The binder covered a patch of strand and loop on a bacterial AMP-activated protein kinase glycogen-binding domain-containing protein. The patch combined an exposed strand and its hydrophobic side chains with a neighbouring histidine-rich loop.

Target sequence: MVHVDPTGKATFRFRHATKGPVFLVGDFCHWHIDHLPMRKVSDSEWVLMMRLPPGTFEFRYFADGTWCTDYASFGVTRNRFGDYNSVLRVPKVRPAIAEPERVHLPQATRLAASA

Starting 70-residue minibinder: PLRVRVDGEDYELVPVDPAQYDPSDIDSVDVVVAFPPPDEGRGPFLLEVVDRNGERFPVLFEAYYRRLPQ

A model of the two together, with the target as the first chain:
Amino acid sequence: MVHVDPTGKATFRFRHATKGPVFLVGDFCHWHIDHLPMRKVSDSEWVLMMRLPPGTFEFRYFADGTWCTDYASFGVTRNRFGDYNSVLRVPKVRPAIAEPERVHLPQATRLAASA
Amino acid sequence: PLRVRVDGEDYELVPVDPAQYDPSDIDSVDVVVAFPPPDEGRGPFLLEVVDRNGERFPVLFEAYYRRLPQ
């Protein structure tokens, strides 16, 4: 799965148990397997955060000698090998925020939320 | 502007979008992959950035670049 915020921060999550390290591989590393190692955050979850310019990017995961495709919200495209690459689209629209957005919180939860 | 070294040559990079990258939050930068070999142009650079807290993360950096004199 991948999420992109309005500033171009992309967070990739690979949710599978693996024997070895997981790599993010795609257009952004010119498909070199070893350039983007992911960080293990649990027994079955690997995460990588990176900043991307606006555009469309194709990617896959490489884990345990196997290419893995994310079929989540950005879709897939067929590659030249008859397999599928995951697609990520980074929008170029930025939010126009002149002031920090105010968060309205109940008065009672303010003390409890400090822990 | 950011200065990087690729294949023994020094380059100056200027962000295409200044809002994409705030150099005041960055302690150091290493080049992972550079695709544009000519003396100047525009293109993506895959950088590894270390912020002021020591956190490392990759950035695909779209920049105007030029090769610096030796």

All structures and effects on binding reported here came from computation rather than experiment. Each candidate was made from the best design so far, called the reference, and compared with it.

## Candidate 1

Binder Leu46 to Pro was paired with Leu60 to Asp. Leu46 had touched target Cys29 and Leu36, while Leu60 lay against target Phe28, Leu52, Pro53 and Phe57 and shared a backbone hydrogen bond with Arg51. Predicted binding dropped, and no reliable pose emerged. Proline may have distorted its strand, or aspartate may have placed charge in a hydrophobic site.

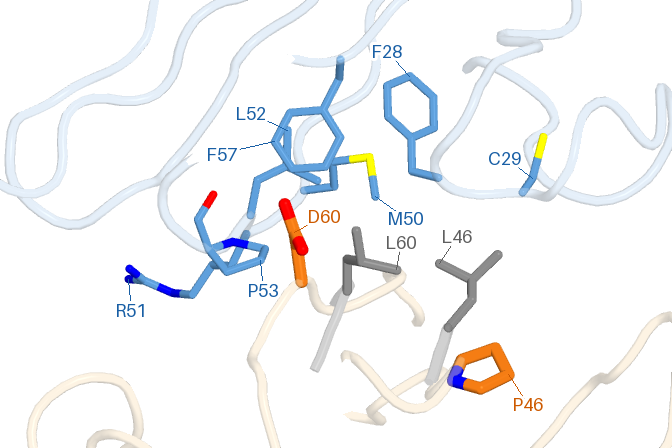
Leu60 to Asp and Leu46 to Pro, overlaid on the earlier pose near target Phe28, Cys29 and Leu52, with old side chains gray, new ones orange and target residues blue. Each close-up shows one of several predicted models, with close polar atoms joined by dashes; the discussion ignores those that don't recur across predictions.

## Candidate 2

Binder Ala19 to Tyr accompanied Pro58 to Ile. Ala19 had no stable contact, whereas Pro58 touched target Leu36, Leu48 and Met50 and hydrogen-bonded to the Arg51 backbone. The computed outcome was negative for binding. The complex could not be placed with confidence; proline's ring may have helped shape the strand edge, though the bulky tyrosine could also have interfered.

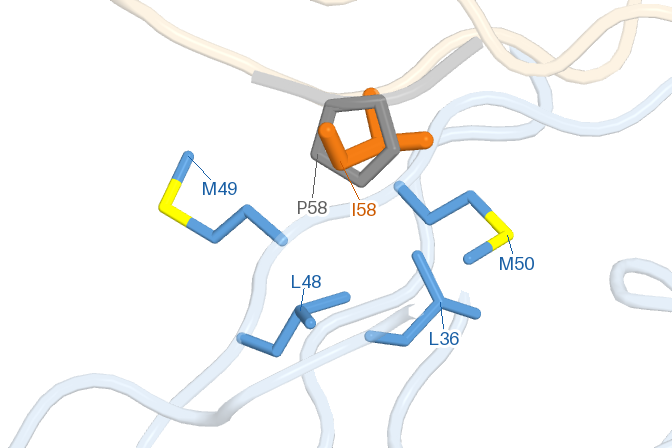
Pro58 to Ile beside target Leu36, Leu48 and Met50.

## Candidate 3

The binder substitutions were Gln20 to His and Phe35 to His, both in loops. Gln20 had rested on target Pro53, and Phe35 lacked a persistent partner. With both introduced, binding was predicted to improve, and this became the reference. In a shifted pose, His20 hydrogen-bonded to the backbone of target Leu52 and lay against Leu52, Pro53 and Pro54. Binder His35 made no lasting contact, so His20 was the likelier, though unproven, contributor.

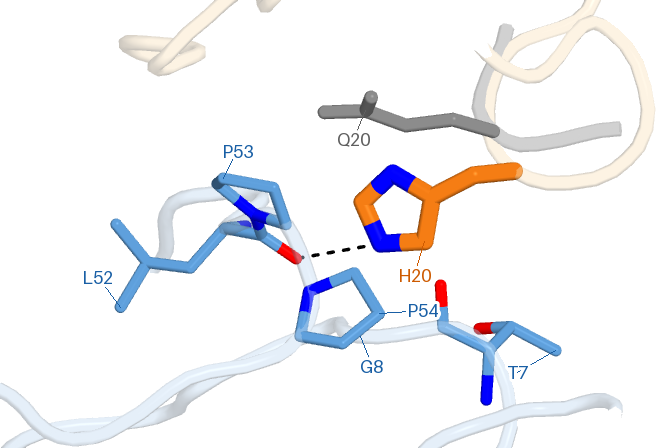
Gln20 to His near target Leu52, Pro53 and Pro54, with the old binder overlaid on the new pose.

## Candidate 4

Binder His20 to Leu was combined with Ala34 to Leu. His20 had bonded to the target Leu52 backbone, while Ala34 had no regular contact. Association with the target was expected to weaken. The pose became uncertain, perhaps because leucine's side chain cannot form a hydrogen bond.

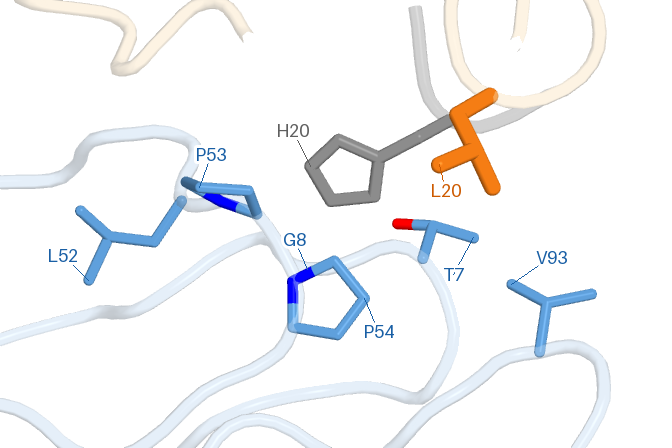
His20 to Leu, overlaid on the earlier pose near target Leu52 and Pro53.

## Candidate 5

Binder Leu46 to Val and Leu60 to Gln altered the residues facing target Cys29 and Leu36, and the cluster around target Phe28, respectively. In silico, the pair lowered affinity sharply. No dependable pose remained. Valine has a shorter reach and glutamine is polar, so either could have spoiled hydrophobic packing.

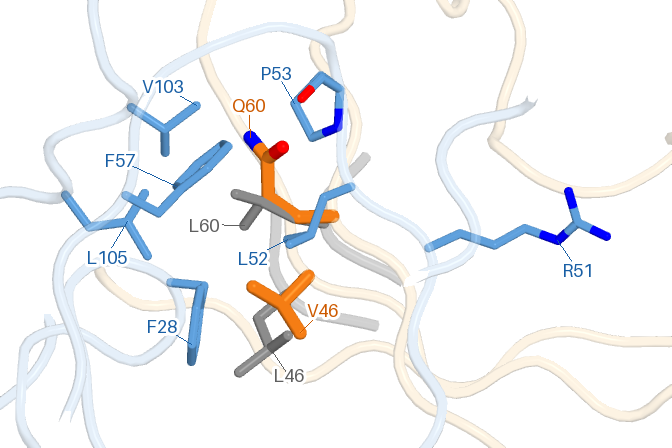
Leu60 to Gln and Leu46 to Val, overlaid on the earlier pose with target Phe28, Leu52 and Phe57.

## Candidate 6

Binder Leu46 to His came with Glu62 to Ser. Leu46 still met target Cys29 and Leu36, but Glu62 had no stable contact in this reference. Predicted binding fell steeply. The placement was unresolved, plausibly because a polar ring suited this largely nonpolar spot poorly.

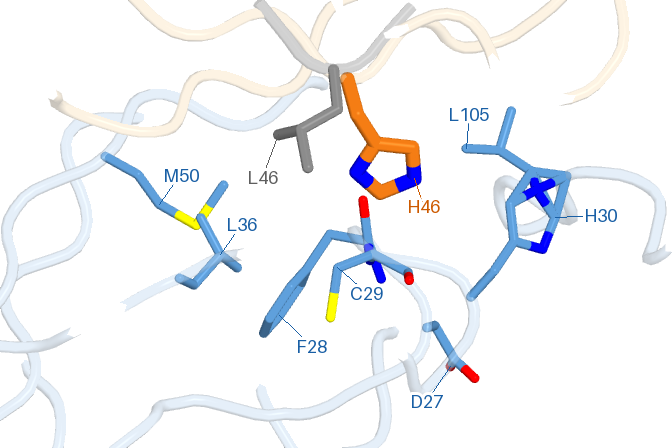
Leu46 to His, overlaid on the earlier pose near target Cys29 and Leu36.

## Candidate 7

Binder Asp17 to Gln changed a loop residue without a consistent partner, and His20 to Ile changed the one bonded to target Leu52. The computed outcome was strongly negative for binding. No credible pose was obtained. Like leucine, isoleucine lacks a hydrogen-bonding group, which may have outweighed any packing it offered.

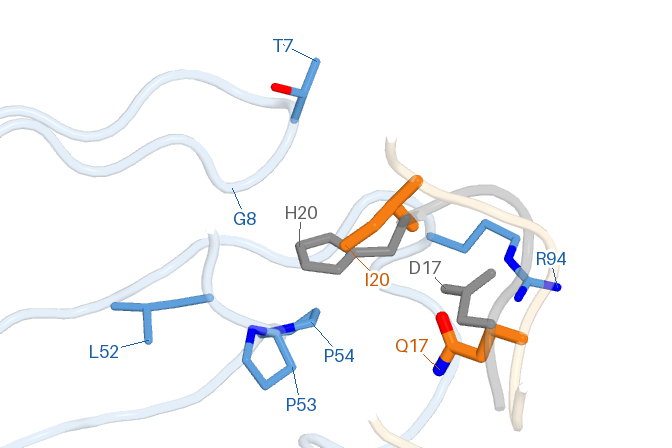
His20 to Ile and Asp17 to Gln, overlaid on the earlier pose near target Leu52, Pro53 and Arg94.

## Candidate 8

Binder Pro36 to Gly was joined by Pro58 to Asp. Pro36 had no lasting contact, while Pro58 touched target Leu36 and Met50 and bonded to the Arg51 backbone. Binding was predicted to weaken greatly, and the pose lost definition. A carboxylate probably fitted badly among those hydrophobic side chains, and removing both prolines may have loosened the binder.

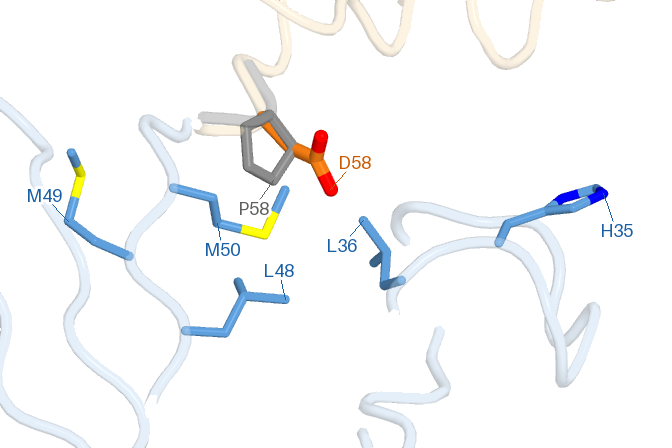
Pro58 to Asp, overlaid on the earlier pose near target Leu36 and Met50.

## Candidate 9

Binder Pro36 to His was tested with Val59 to Leu. Pro36 had no regular partner, and Val59 leaned on target Arg51. The modelled interaction strengthened markedly, making this the reference. The pose moved, with Leu59 still against Arg51 and binder His36 still without a stable contact. Leucine may have fitted the aliphatic part of the arginine better, but the contacts alone did not explain the gain.

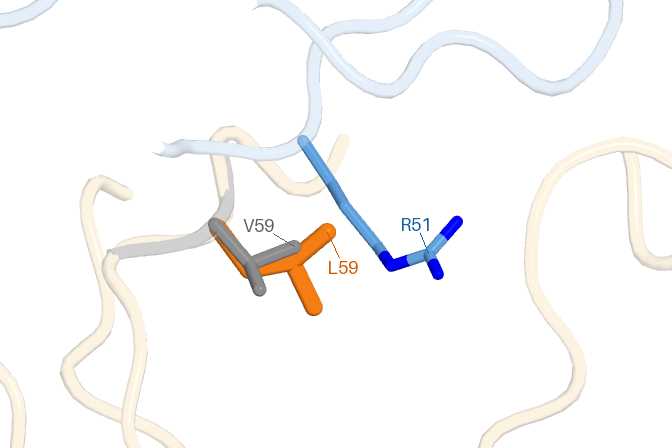
Val59 to Leu beside target Arg51.

## Candidate 10

Binder His20 to Tyr and Leu46 to Trp enlarged the residues touching target Leu52 and Pro53, and Cys29 and Leu36, respectively. In silico, affinity fell substantially. The binder had no well-defined position, suggesting that one or both rings were too large for their sites.

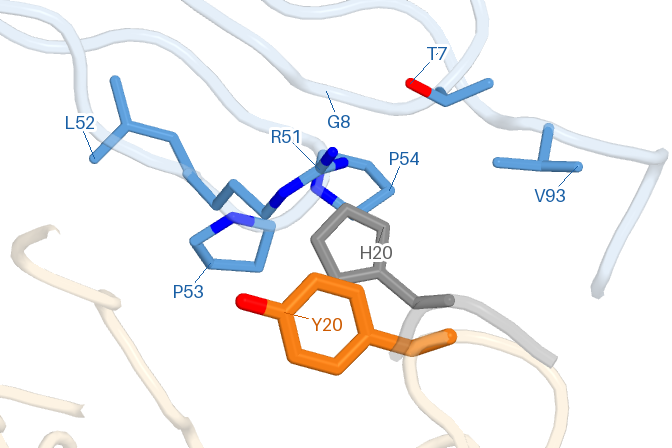
His20 to Tyr, overlaid on the earlier pose near target Leu52, Pro53 and Pro54.

## Candidate 11

Binder Val33 to Ser was paired with Leu59 to Ile. Val33 had touched target Cys29, His30 and His35, and Leu59 target Arg51. Predicted binding declined. In an altered pose, Ser33 only grazed target His30 and His35, while Ile59 remained against Arg51. Serine was probably too short, although isoleucine's different branching may also have mattered.

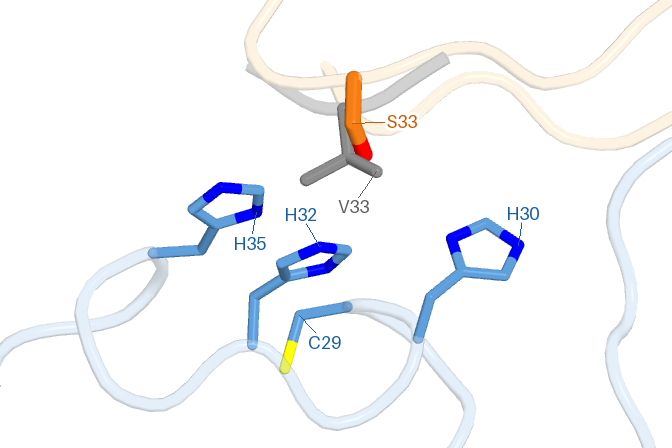
Val33 to Ser near target Cys29, His30 and His35.

## Candidate 12

Binder His20 to Gln restored the starting residue opposite target Leu52 and Pro53, and Pro44 to Thr changed a strand residue without a stable contact. The computed effect on binding was unfavorable. The pose shifted, Thr44 found no consistent partner, and Gln20 touched only Pro53. Glutamine can donate hydrogen bonds but made none to Leu52, suggesting that histidine's ring geometry mattered too.

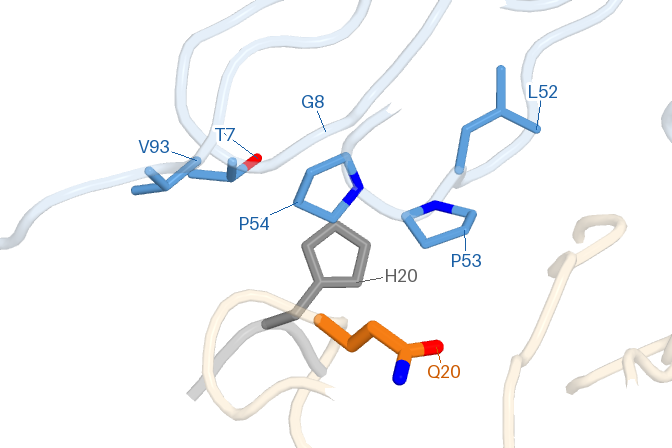
His20 to Gln near target Leu52 and Pro53.

## Candidate 13

The sole binder substitution was Val33 to Glu, at the strand position touching target Cys29, His30 and His35. Binding was predicted to improve, and the candidate became the reference. Glu33 kept those contacts and added hydrogen bonds to target His30, His32 and His35. The gain belonged to this substitution, probably because a long side chain ending in a carboxylate could reach the histidines and accept bonds from them.

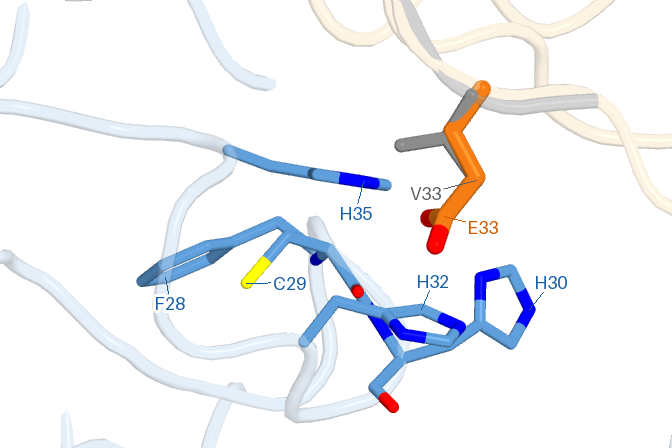
Val33 to Glu near target His30, His32 and His35, with the old binder overlaid on the new pose.

## Candidate 14

Binder Val32 to Ala accompanied Glu33 to His. Val32 had touched target His35, and Glu33 had hydrogen-bonded to target His30, His32 and His35. The modelled interaction strengthened, and both substitutions entered the reference. Ala32 had no lasting contact, and His33 touched only target His35. These losses did not explain the gain, but the pose had shifted, and binder His35 now hydrogen-bonded to target His30, which may have compensated.

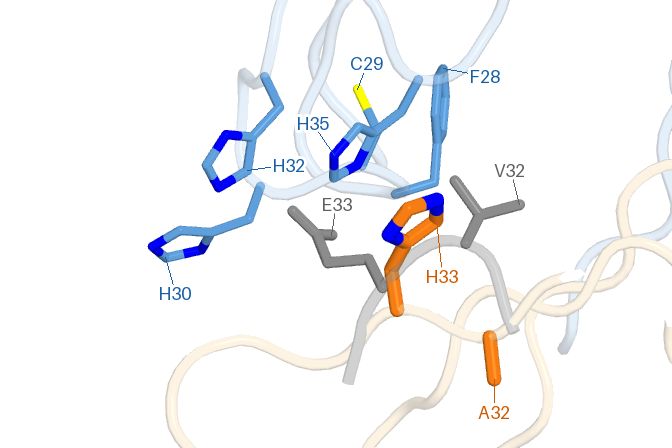
Glu33 to His and Val32 to Ala near target His30, His32 and His35.

## Candidate 15

Binder His35 to Met was made alone, at the loop residue that touched and hydrogen-bonded to target His30. In silico, it lowered affinity. Met35 still lay against His30 but formed no hydrogen bond, suggesting that the polar interaction added something packing could not replace.

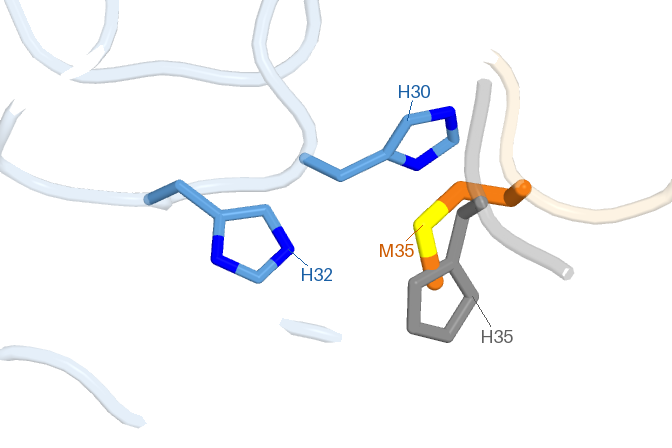
His35 to Met beside target His30 and His32.

## Candidate 16

Binder His20 to Phe was combined with His33 to Val. His20 had bonded to target Leu52 and touched Pro53, while His33 rested on target His35. Predicted binding dropped sharply. In a shifted pose, Phe20 lay against target Leu52, Pro53 and Pro54 without the hydrogen bond, and Val33 still touched target His35. The lost bond was a likely cause, though the two effects were not separated.

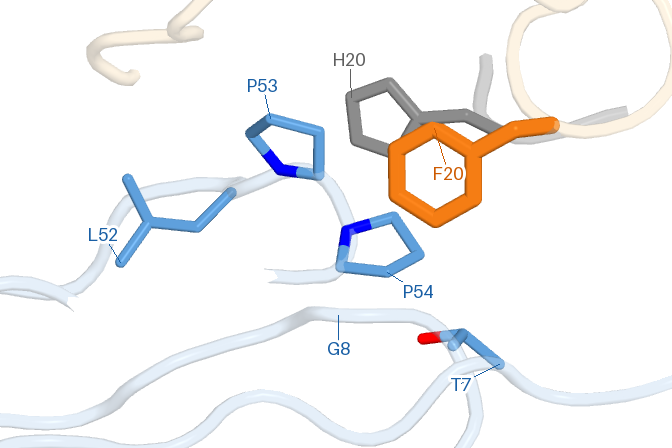
His20 to Phe near target Leu52, Pro53 and Pro54.

## What the predictions favored

Candidate 14 was the best design overall, with a confidently modelled interface and far better predicted binding than the start. It carried Gln20 to His, Val32 to Ala, Val33 to His, Phe35 to His, Pro36 to His and Val59 to Leu.

Final sequence: PLRVRVDGEDYELVPVDPAHYDPSDIDSVDVAHAHHPPDEGRGPFLLEVVDRNGERFPLLFEAYYRRLPQ

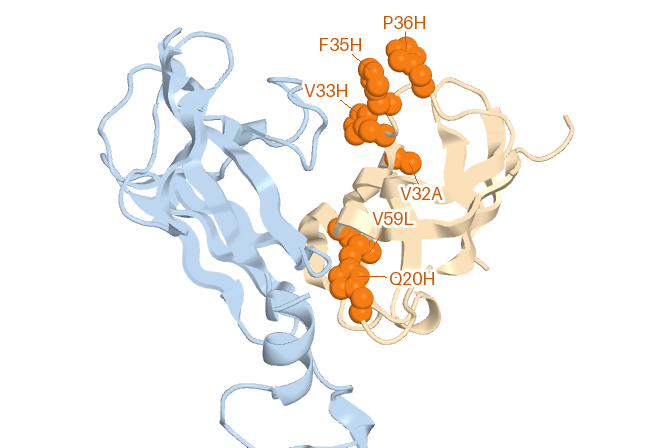
The final complex, with the target pale blue, the binder pale orange and side chains differing from the start as orange spheres.

The predictions favored a binder strand held to the backbone of target Arg51 through Pro58 and Leu60, with hydrophobic side chains of moderate size. Binder Pro58 covered target Leu36 and Met50, binder Leu60 met target Phe28, Leu52, Pro53 and Phe57, and binder Leu46 met target Cys29 and Leu36. Target Arg51 was flanked by binder Tyr21, Phe57 and Leu59, and leucine appeared preferable to valine or isoleucine at position 59.

Around this core, the predictions favored polar side chains able to reach a partner: histidine at binder position 20 for the target Leu52 backbone, histidine at 35 for target His30, and glutamate or histidine at 33 facing the histidine-rich loop. They disfavored polar or charged replacements at 46, 58 and 60, smaller or larger residues at 46, serine at 33, methionine at 35, and every alternative to histidine tried at 20. Most of these preferences were inferred from paired substitutions; only glutamate over valine at 33 and histidine over methionine at 35 were established in isolation.